Client: What is the target, and where does the binder sit?

Consultant: It is a PE domain-containing protein from Streptosporangiaceae, possibly just one domain of it. The site is an almost entirely helical surface, with hydrophobic side chains among charged ones.

Client: The target sequence is: MSGYSVEWAALHREARVYDELERNAKEARDGLRAAFARDRNTLGHDMYGAELARSMPAIERGIFDAFKTYIDELERVASGLNVNARAYERAERPPGERG

The starting design, a 91-residue minibinder, is: MIEKYLKELEEIIEEVTSIPPSVPPNKKDSKKAKKYLKKFKKLIKKMKKVFNSKNGKKFIEDIAKNFLLLLLAIDKDITEEEIEEILKEVD

Co-folded model of the target and the binder:
């Protein structure tokens, strides 16, 4: 069992785990975004609206900037793992390169 | 007061999303994530007193479900029991 064939397969598996985390984080982001959108329409009718309307845009911006930062980091890690895996995979196939 | 609790929610989310992603999660980061899960539980109890309308209760439920999903995207060591505690709180 060659070390680098195990290494690139393991890197791909790890990248897929980060992709799953990214999907879950995006789902949480989208769910919160939907909840806040509903509240601008409905909590305003519940007598919370004037106070919320003044402060909600800044609070929402802070929350969703935080999601963006985290999601971007997950994407960068997964991309780096896949690039490294592809580099190891290319090094493993010298017969095809002789052409 | 409503604004204060929503700012507290923002702070909690900002803190948990500042935890570097790792697979598997390290013990230090898992401990930090569980600290903020406890803070979130206390926040939900406070919010229930203020967001006590039908739409306010639904908002809290949606916030809690999506915060738990976010936390699972950060810390896979969160237990089923810890998840159930939050879900019971918003019930």
């Amino acid at each position: 069992m060659s070390g680098y064939s195990v290494e690139w397969a393991a890197l791909h598996r790890e990248a897929r785990v980060y992709d799953e985390l990214e999907r879950n984080a995006k789902e949480a982001r989208d769910g919160l975004r939907a909840a806040f959108a509903r509240d601008r329409n409905t909590l305003g009718h519940d007598m919370y609206g004037a106070e919320l309307a003044r402060s909600m845009p800044a609070i929402e911006r802070g929350i969703f900037d935080a999601f963006k930062t985290y999601i971007d980091e997950l994407e960068r890690v997964a991309s780096g793992l896949n690039v490294n895996a592809r580099a190891y995979e290319r090094a493993e196939r010298p017969p095809g390169e002789r052409g | 007061m409503i604004e204060k609790y929503l700012k507290e929610l923002e702070e909690i989310i900002e803190e948990v999303t500042s935890i570097p992603p790792s697979v598997p999660p390290n013990k230090k980061d898992s401990k930090k994530a569980k600290k903020y899960l406890k803070k979130f539980k206390k926040l939900i109890k406070k919010m229930k007193k203020v967001f006590n309308s039908k739409n306010g209760k639904k908002f809290i439920e949606d916030i809690a479900k999506n915060f738990l999903l976010l936390l699972l995207a950060i810390d896979k060591d969160i237990t089923e029991e810890e998840i159930e505690e939050i879900l019971k709180e918003v019930d």

Consultant: Each round makes one or more swaps in the current lead, initially that design. All structures and outcomes here are computed, not measured.

Client: How do P21G, V23T and I63E together change binding?

Consultant: They are predicted to erode it badly, leaving no reliable pose. The binder's loop residue P21 packs against target Y18, Y70, E73 and L74, and V23 against target V17 and Y18. Binder I63, in helix 3, meets target L32. All three swaps remove hydrophobic character, so the blame cannot be divided.

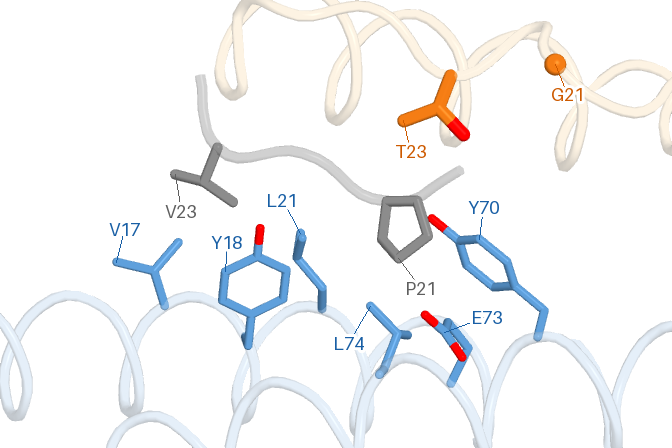
V23T and P21G, laid onto the earlier pose near target Y18 and Y70, with old side chains gray, new ones orange and target residues blue. These views use one predicted model apiece and draw its polar contacts as dashes; the text goes by what most predictions agree on, which may be fewer bonds.

Client: Before I order E10S, does it hurt binding?

Consultant: Yes, predicted binding suffers. In helix 1, the binder's E10 lies across target I59, G62 and I63, while serine reaches only I63. The longer side chain's carbon stem probably covers that greasy patch better.

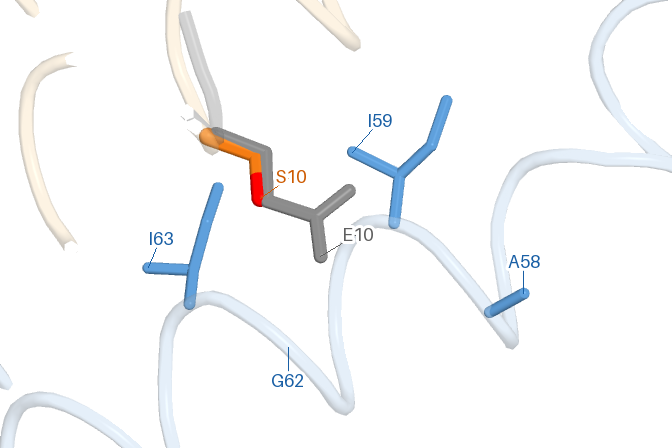
E10S beside target I59, G62 and I63.

Client: Suppose A73P were present. Would the binder be poorer?

Consultant: No, it is predicted to be about as good. In helix 3, alanine touches target N24 and A25, and its backbone hydrogen-bonds to target Y70. Proline loses that bond and sits against target E20, L21 and N24. The binder's P21 loop also trades contacts, so gains may offset losses.

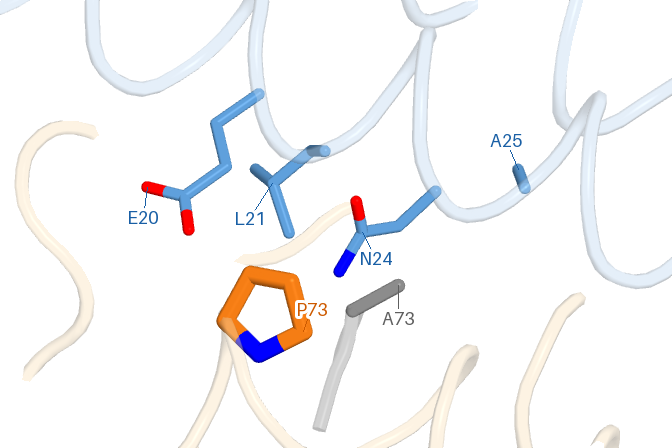
A73P near target E20, L21, N24 and A25.

Client: What does N55T do to binding?

Consultant: It sharply erodes predicted binding, and no convincing pose remains. The binder's N55, in helix 3, rests on target T42 and hydrogen-bonds to target D46. Threonine is polar too, but being shorter and branched, it may be unable to reproduce that geometry.

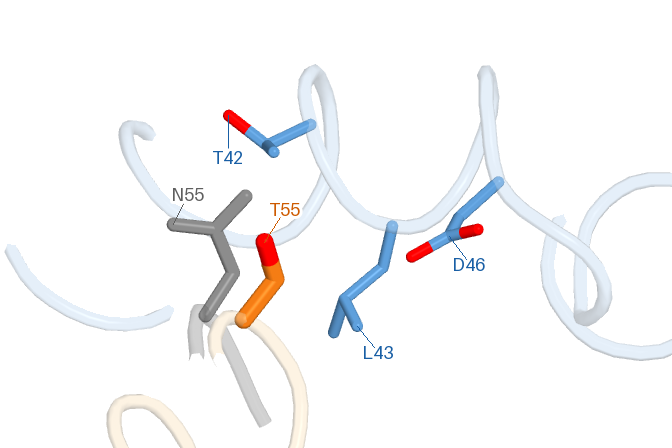
N55T near target T42, L43 and D46.

Client: Would ordering I19Y cost me binding?

Consultant: No, it is essentially neutral in the prediction. Either side chain at this loop position only grazes target Y70. The binder gains backbone hydrogen bonds to target Y18 and N24 but loses some packing elsewhere.

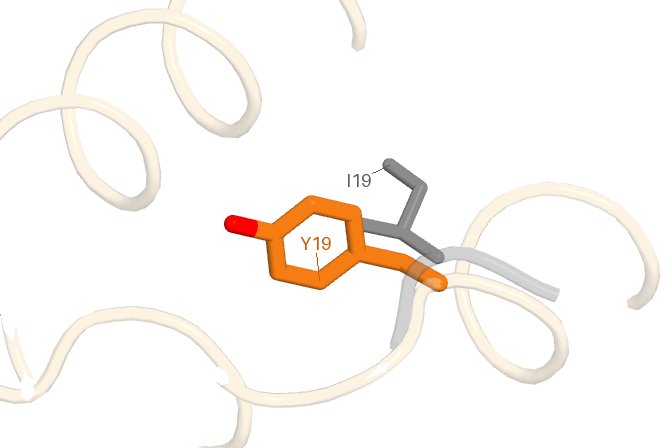
I19Y, with no target residue close enough to be drawn.

Client: With E3D, would I have a poorer binder?

Consultant: No, expect about the same binding. The binder's E3, in helix 1, packs on target S55 but lies near the like-charged target E51. The shorter aspartate gives up both, perhaps an even trade.

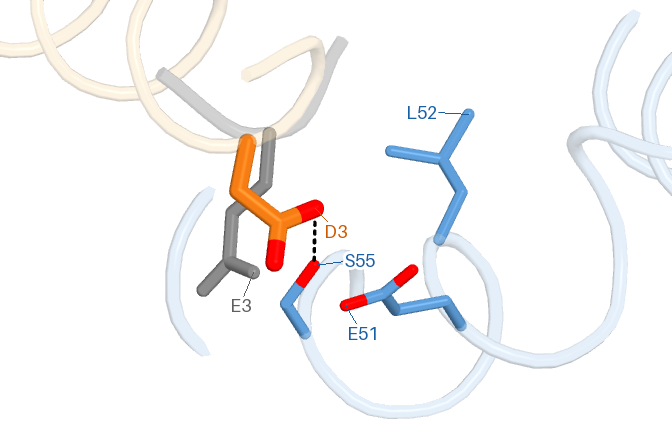
E3D beside target E51, L52 and S55.

Client: How does F51M change binding?

Consultant: It boosts predicted binding, and this variant becomes the current lead. The binder's loop residue 51 switches from packing on target Y48 to target M47. Flexible methionine may fit this edge more easily than a rigid ring, though the contacts alone don't establish why.

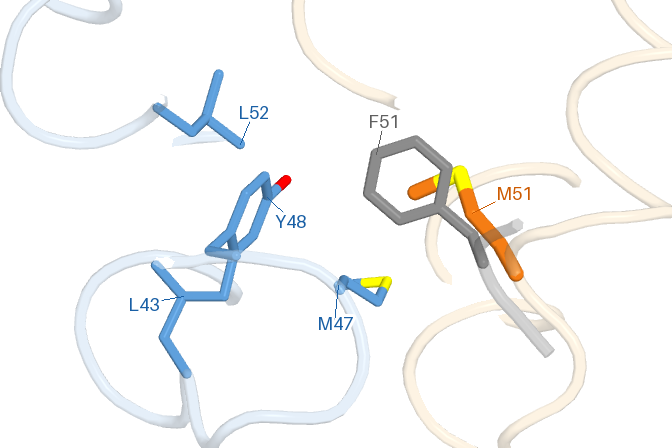
F51M near target M47, Y48 and L52.

Client: If I order D62E, L69A and L72Q together, is binding hurt?

Consultant: Yes, it is predicted to suffer. In helix 3, E62 keeps the salt bridge to target R38 and adds target A35. Position 69 keeps target A28 but loses N24 and E27, while 72 loses its faint touch on target L21. Reduced packing may contribute, but no swap is isolated.

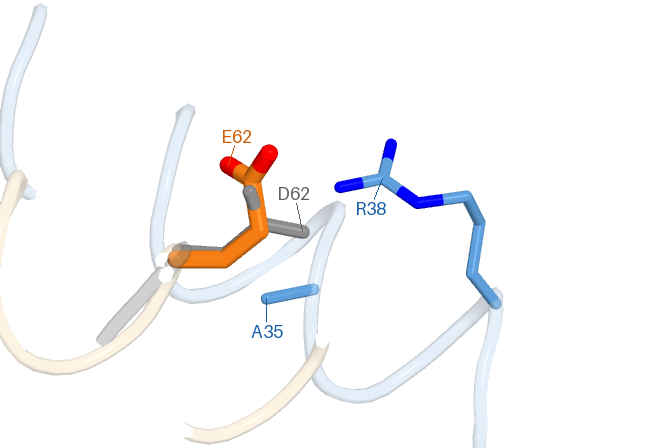
D62E beside target A35 and R38.

Client: Suppose the lead carried L69K alone. Would it bind less well?

Consultant: No, the modelled binding is much the same. Lysine still lies on target E27 and A28, though it loses N24, and the binder's N66 gains a hydrogen bond to the backbone of target G31. Leucine seems dispensable here.

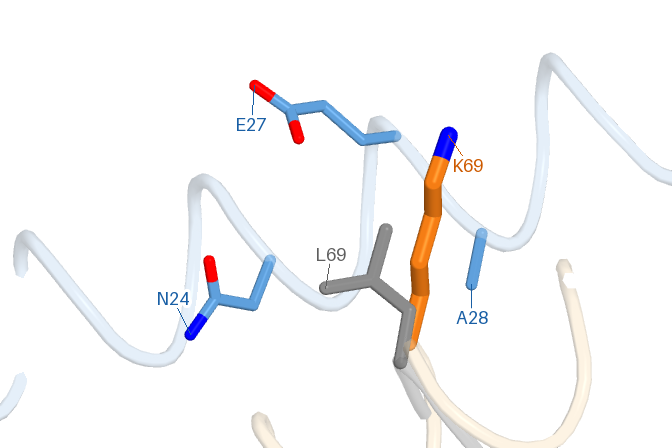
L69K near target N24, E27 and A28.

Client: What is the effect of E10R, D62E and L69G?

Consultant: Together they leave predicted binding as is. The binder's R10 covers target I59, G62 and I63 just as glutamate does, suggesting length matters more than charge. E62 again pairs with target R38, and G69 only brushes target A28. That cautions against blaming the earlier loss on trimming L69, although arginine could be compensating.

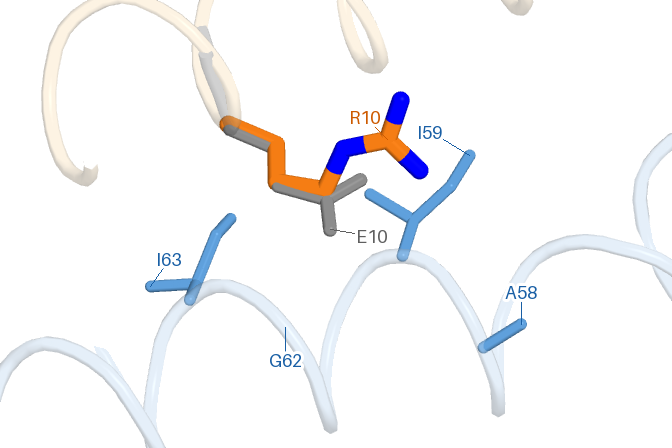
E10R beside target I59, G62 and I63.

Client: Before I2V, E3K and D62I go on the order sheet, do they hurt binding?

Consultant: Yes, severely, by the prediction. The binder's position 2 moves from target M47 to Y48 and L52. K3 removes the repulsion with target E51 and keeps a hydrogen bond to S55, but loses L52. I62 touches target A35 and forfeits the R38 salt bridge. A greasy side chain beside that arginine may be costly, but the swaps aren't separated.

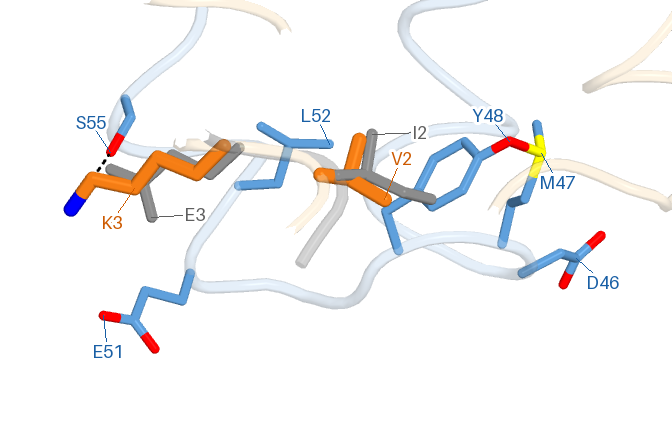
E3K and I2V near target M47, Y48, E51, L52 and S55.

Client: Would E14T, S53Y and D62Q make a poorer binder?

Consultant: No, one predicted to be about as good. Binder position 14, in helix 1, still skims target G62 and A66, and loop residue Y53 skims target D46 and M47. Q62 packs on target A35 without the salt bridge, so that bridge appears not to be essential, at least in this combination.

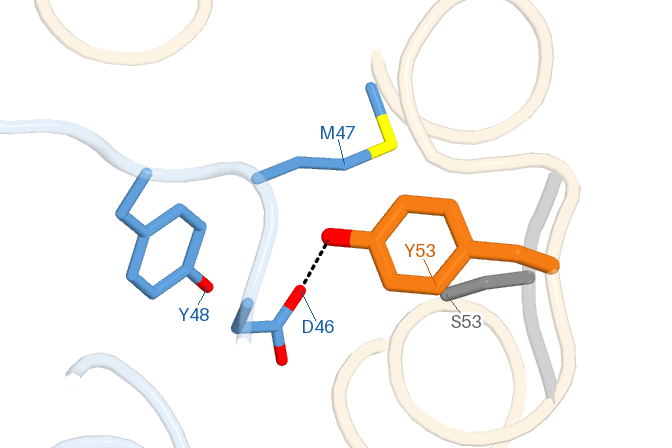
S53Y near target D46, M47 and Y48.

Client: How does L6K alter binding?

Consultant: It erodes predicted binding drastically. The binder's L6, in helix 1, nestles against target L52, M56 and I59. Lysine keeps M56, picks up F36 and forms salt bridges with target D39 and E60, but leaves L52 and I59. The new ion pairs probably cannot repay the cost of putting a charge in a hydrophobic pocket.

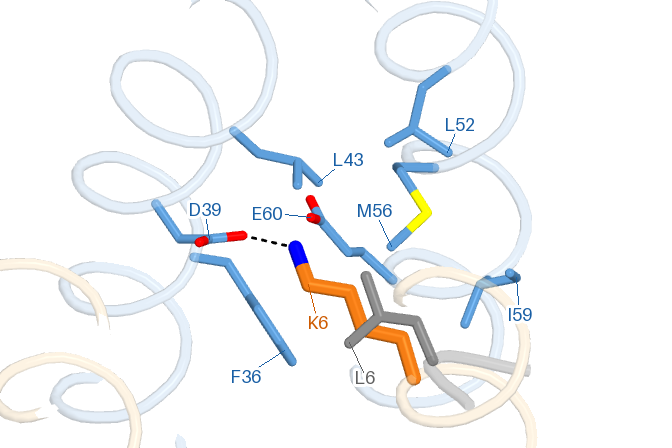
L6K among target D39, L52, M56, I59 and E60.

Client: If I order T17A, does binding take a hit?

Consultant: Yes, a large predicted one. The binder's T17, in helix 1, packs on target A66 and Y70, while alanine reaches only A66. Binder I13 also loses target F67, and F59 loses target A35, so threonine may help seat the wider interface.

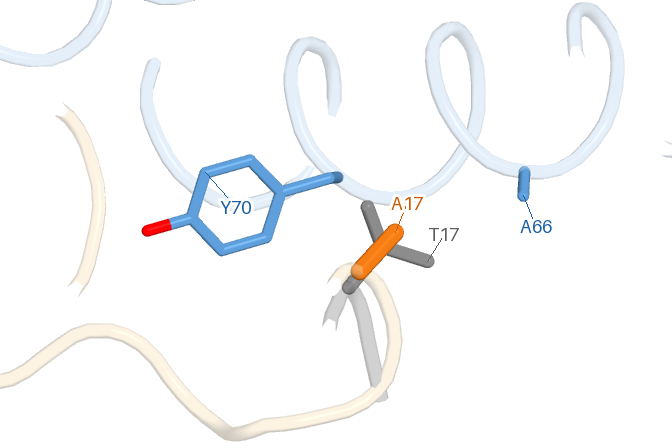
T17A beside target A66 and Y70.

Client: Suppose E10K, E14Q and P25L were present. A poorer binder?

Consultant: No, a better one in the prediction, and it becomes the current lead, with M51 retained. The binder's K10 still covers target I59, G62 and I63, Q14 only grazes target G62 and A66, and loop residue L25 makes no lasting contact. The contacts don't explain the gain. Removing two negative charges may suit this acidic target, but no single swap can take the credit.

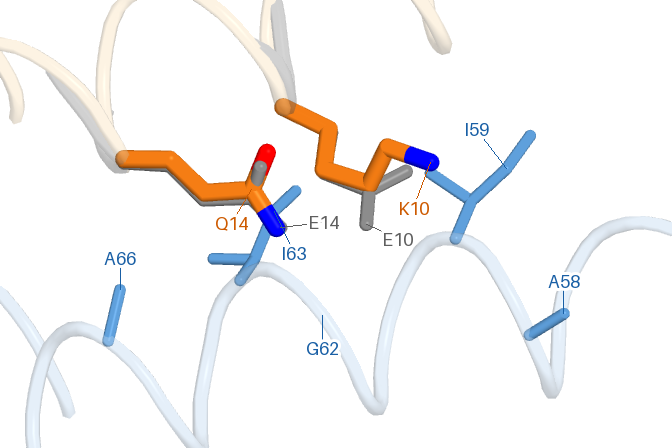
E10K and E14Q near target I59, G62, I63 and A66.

Client: What does I74F do to binding?

Consultant: It erodes predicted binding. Both side chains, in helix 3, pack on target Y70, so the ring adds no new partner, and binder K58 now sits near the like-charged target R38. The extra bulk may nudge the helix unfavorably.

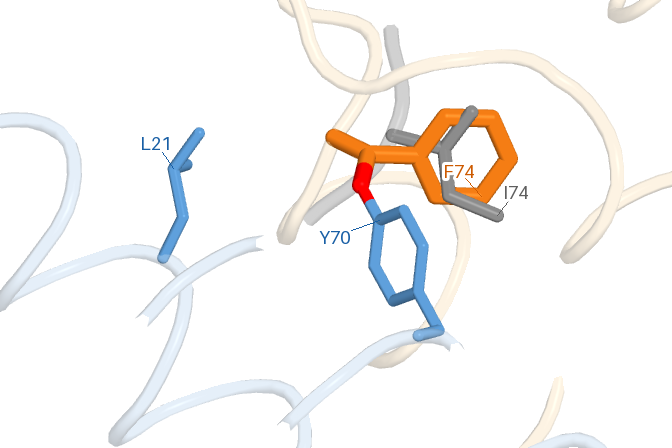
I74F near target L21 and Y70.

Client: Which design comes out best overall?

Consultant: The one carrying E10K, E14Q, P25L and F51M. It is predicted to bind far better than the start, with a confidently modelled interface.

Its sequence is: MIEKYLKELKEIIQEVTSIPPSVPLNKKDSKKAKKYLKKFKKLIKKMKKVMNSKNGKKFIEDIAKNFLLLLLAIDKDITEEEIEEILKEVD

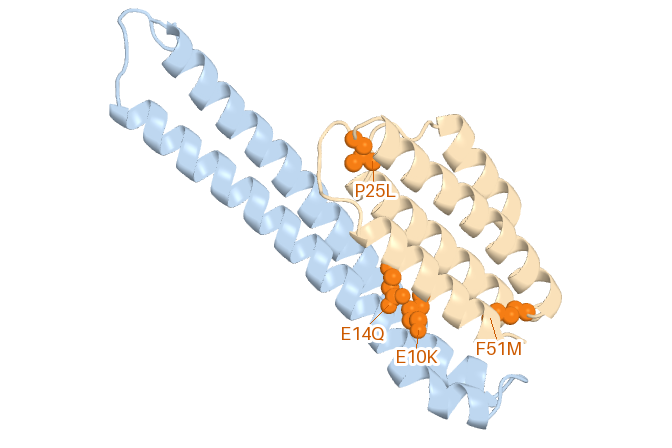
The final complex, with the target pale blue, the binder pale orange and the changed side chains as orange spheres.

Client: So what does this target want from a binder?

Consultant: The predictions favor covering its hydrophobic surface with well-fitted side chains. In binder helix 1, that means leucine at 6 against target L52, M56 and I59, a long side chain at 10 across target I59 and I63, and threonine at 17 against target Y70. The lead also keeps P21 and V23 on target Y18 and I63 on target L32, though these are tested only together. Binder I13, F59, N66 and L70 add packing but are untested.

The predictions also favor asparagine at binder position 55, methionine at 51 and isoleucine at 74, although the first two are not among the final model's main contacts. Binder positions 19, 69 and 73 look more forgiving, and 62 appears to accept acidic or amide side chains. Avoid a charge at 6, small residues at 10 or 17, threonine at 55 and phenylalanine at 74, and don't count on a new salt bridge to replace hydrophobic packing.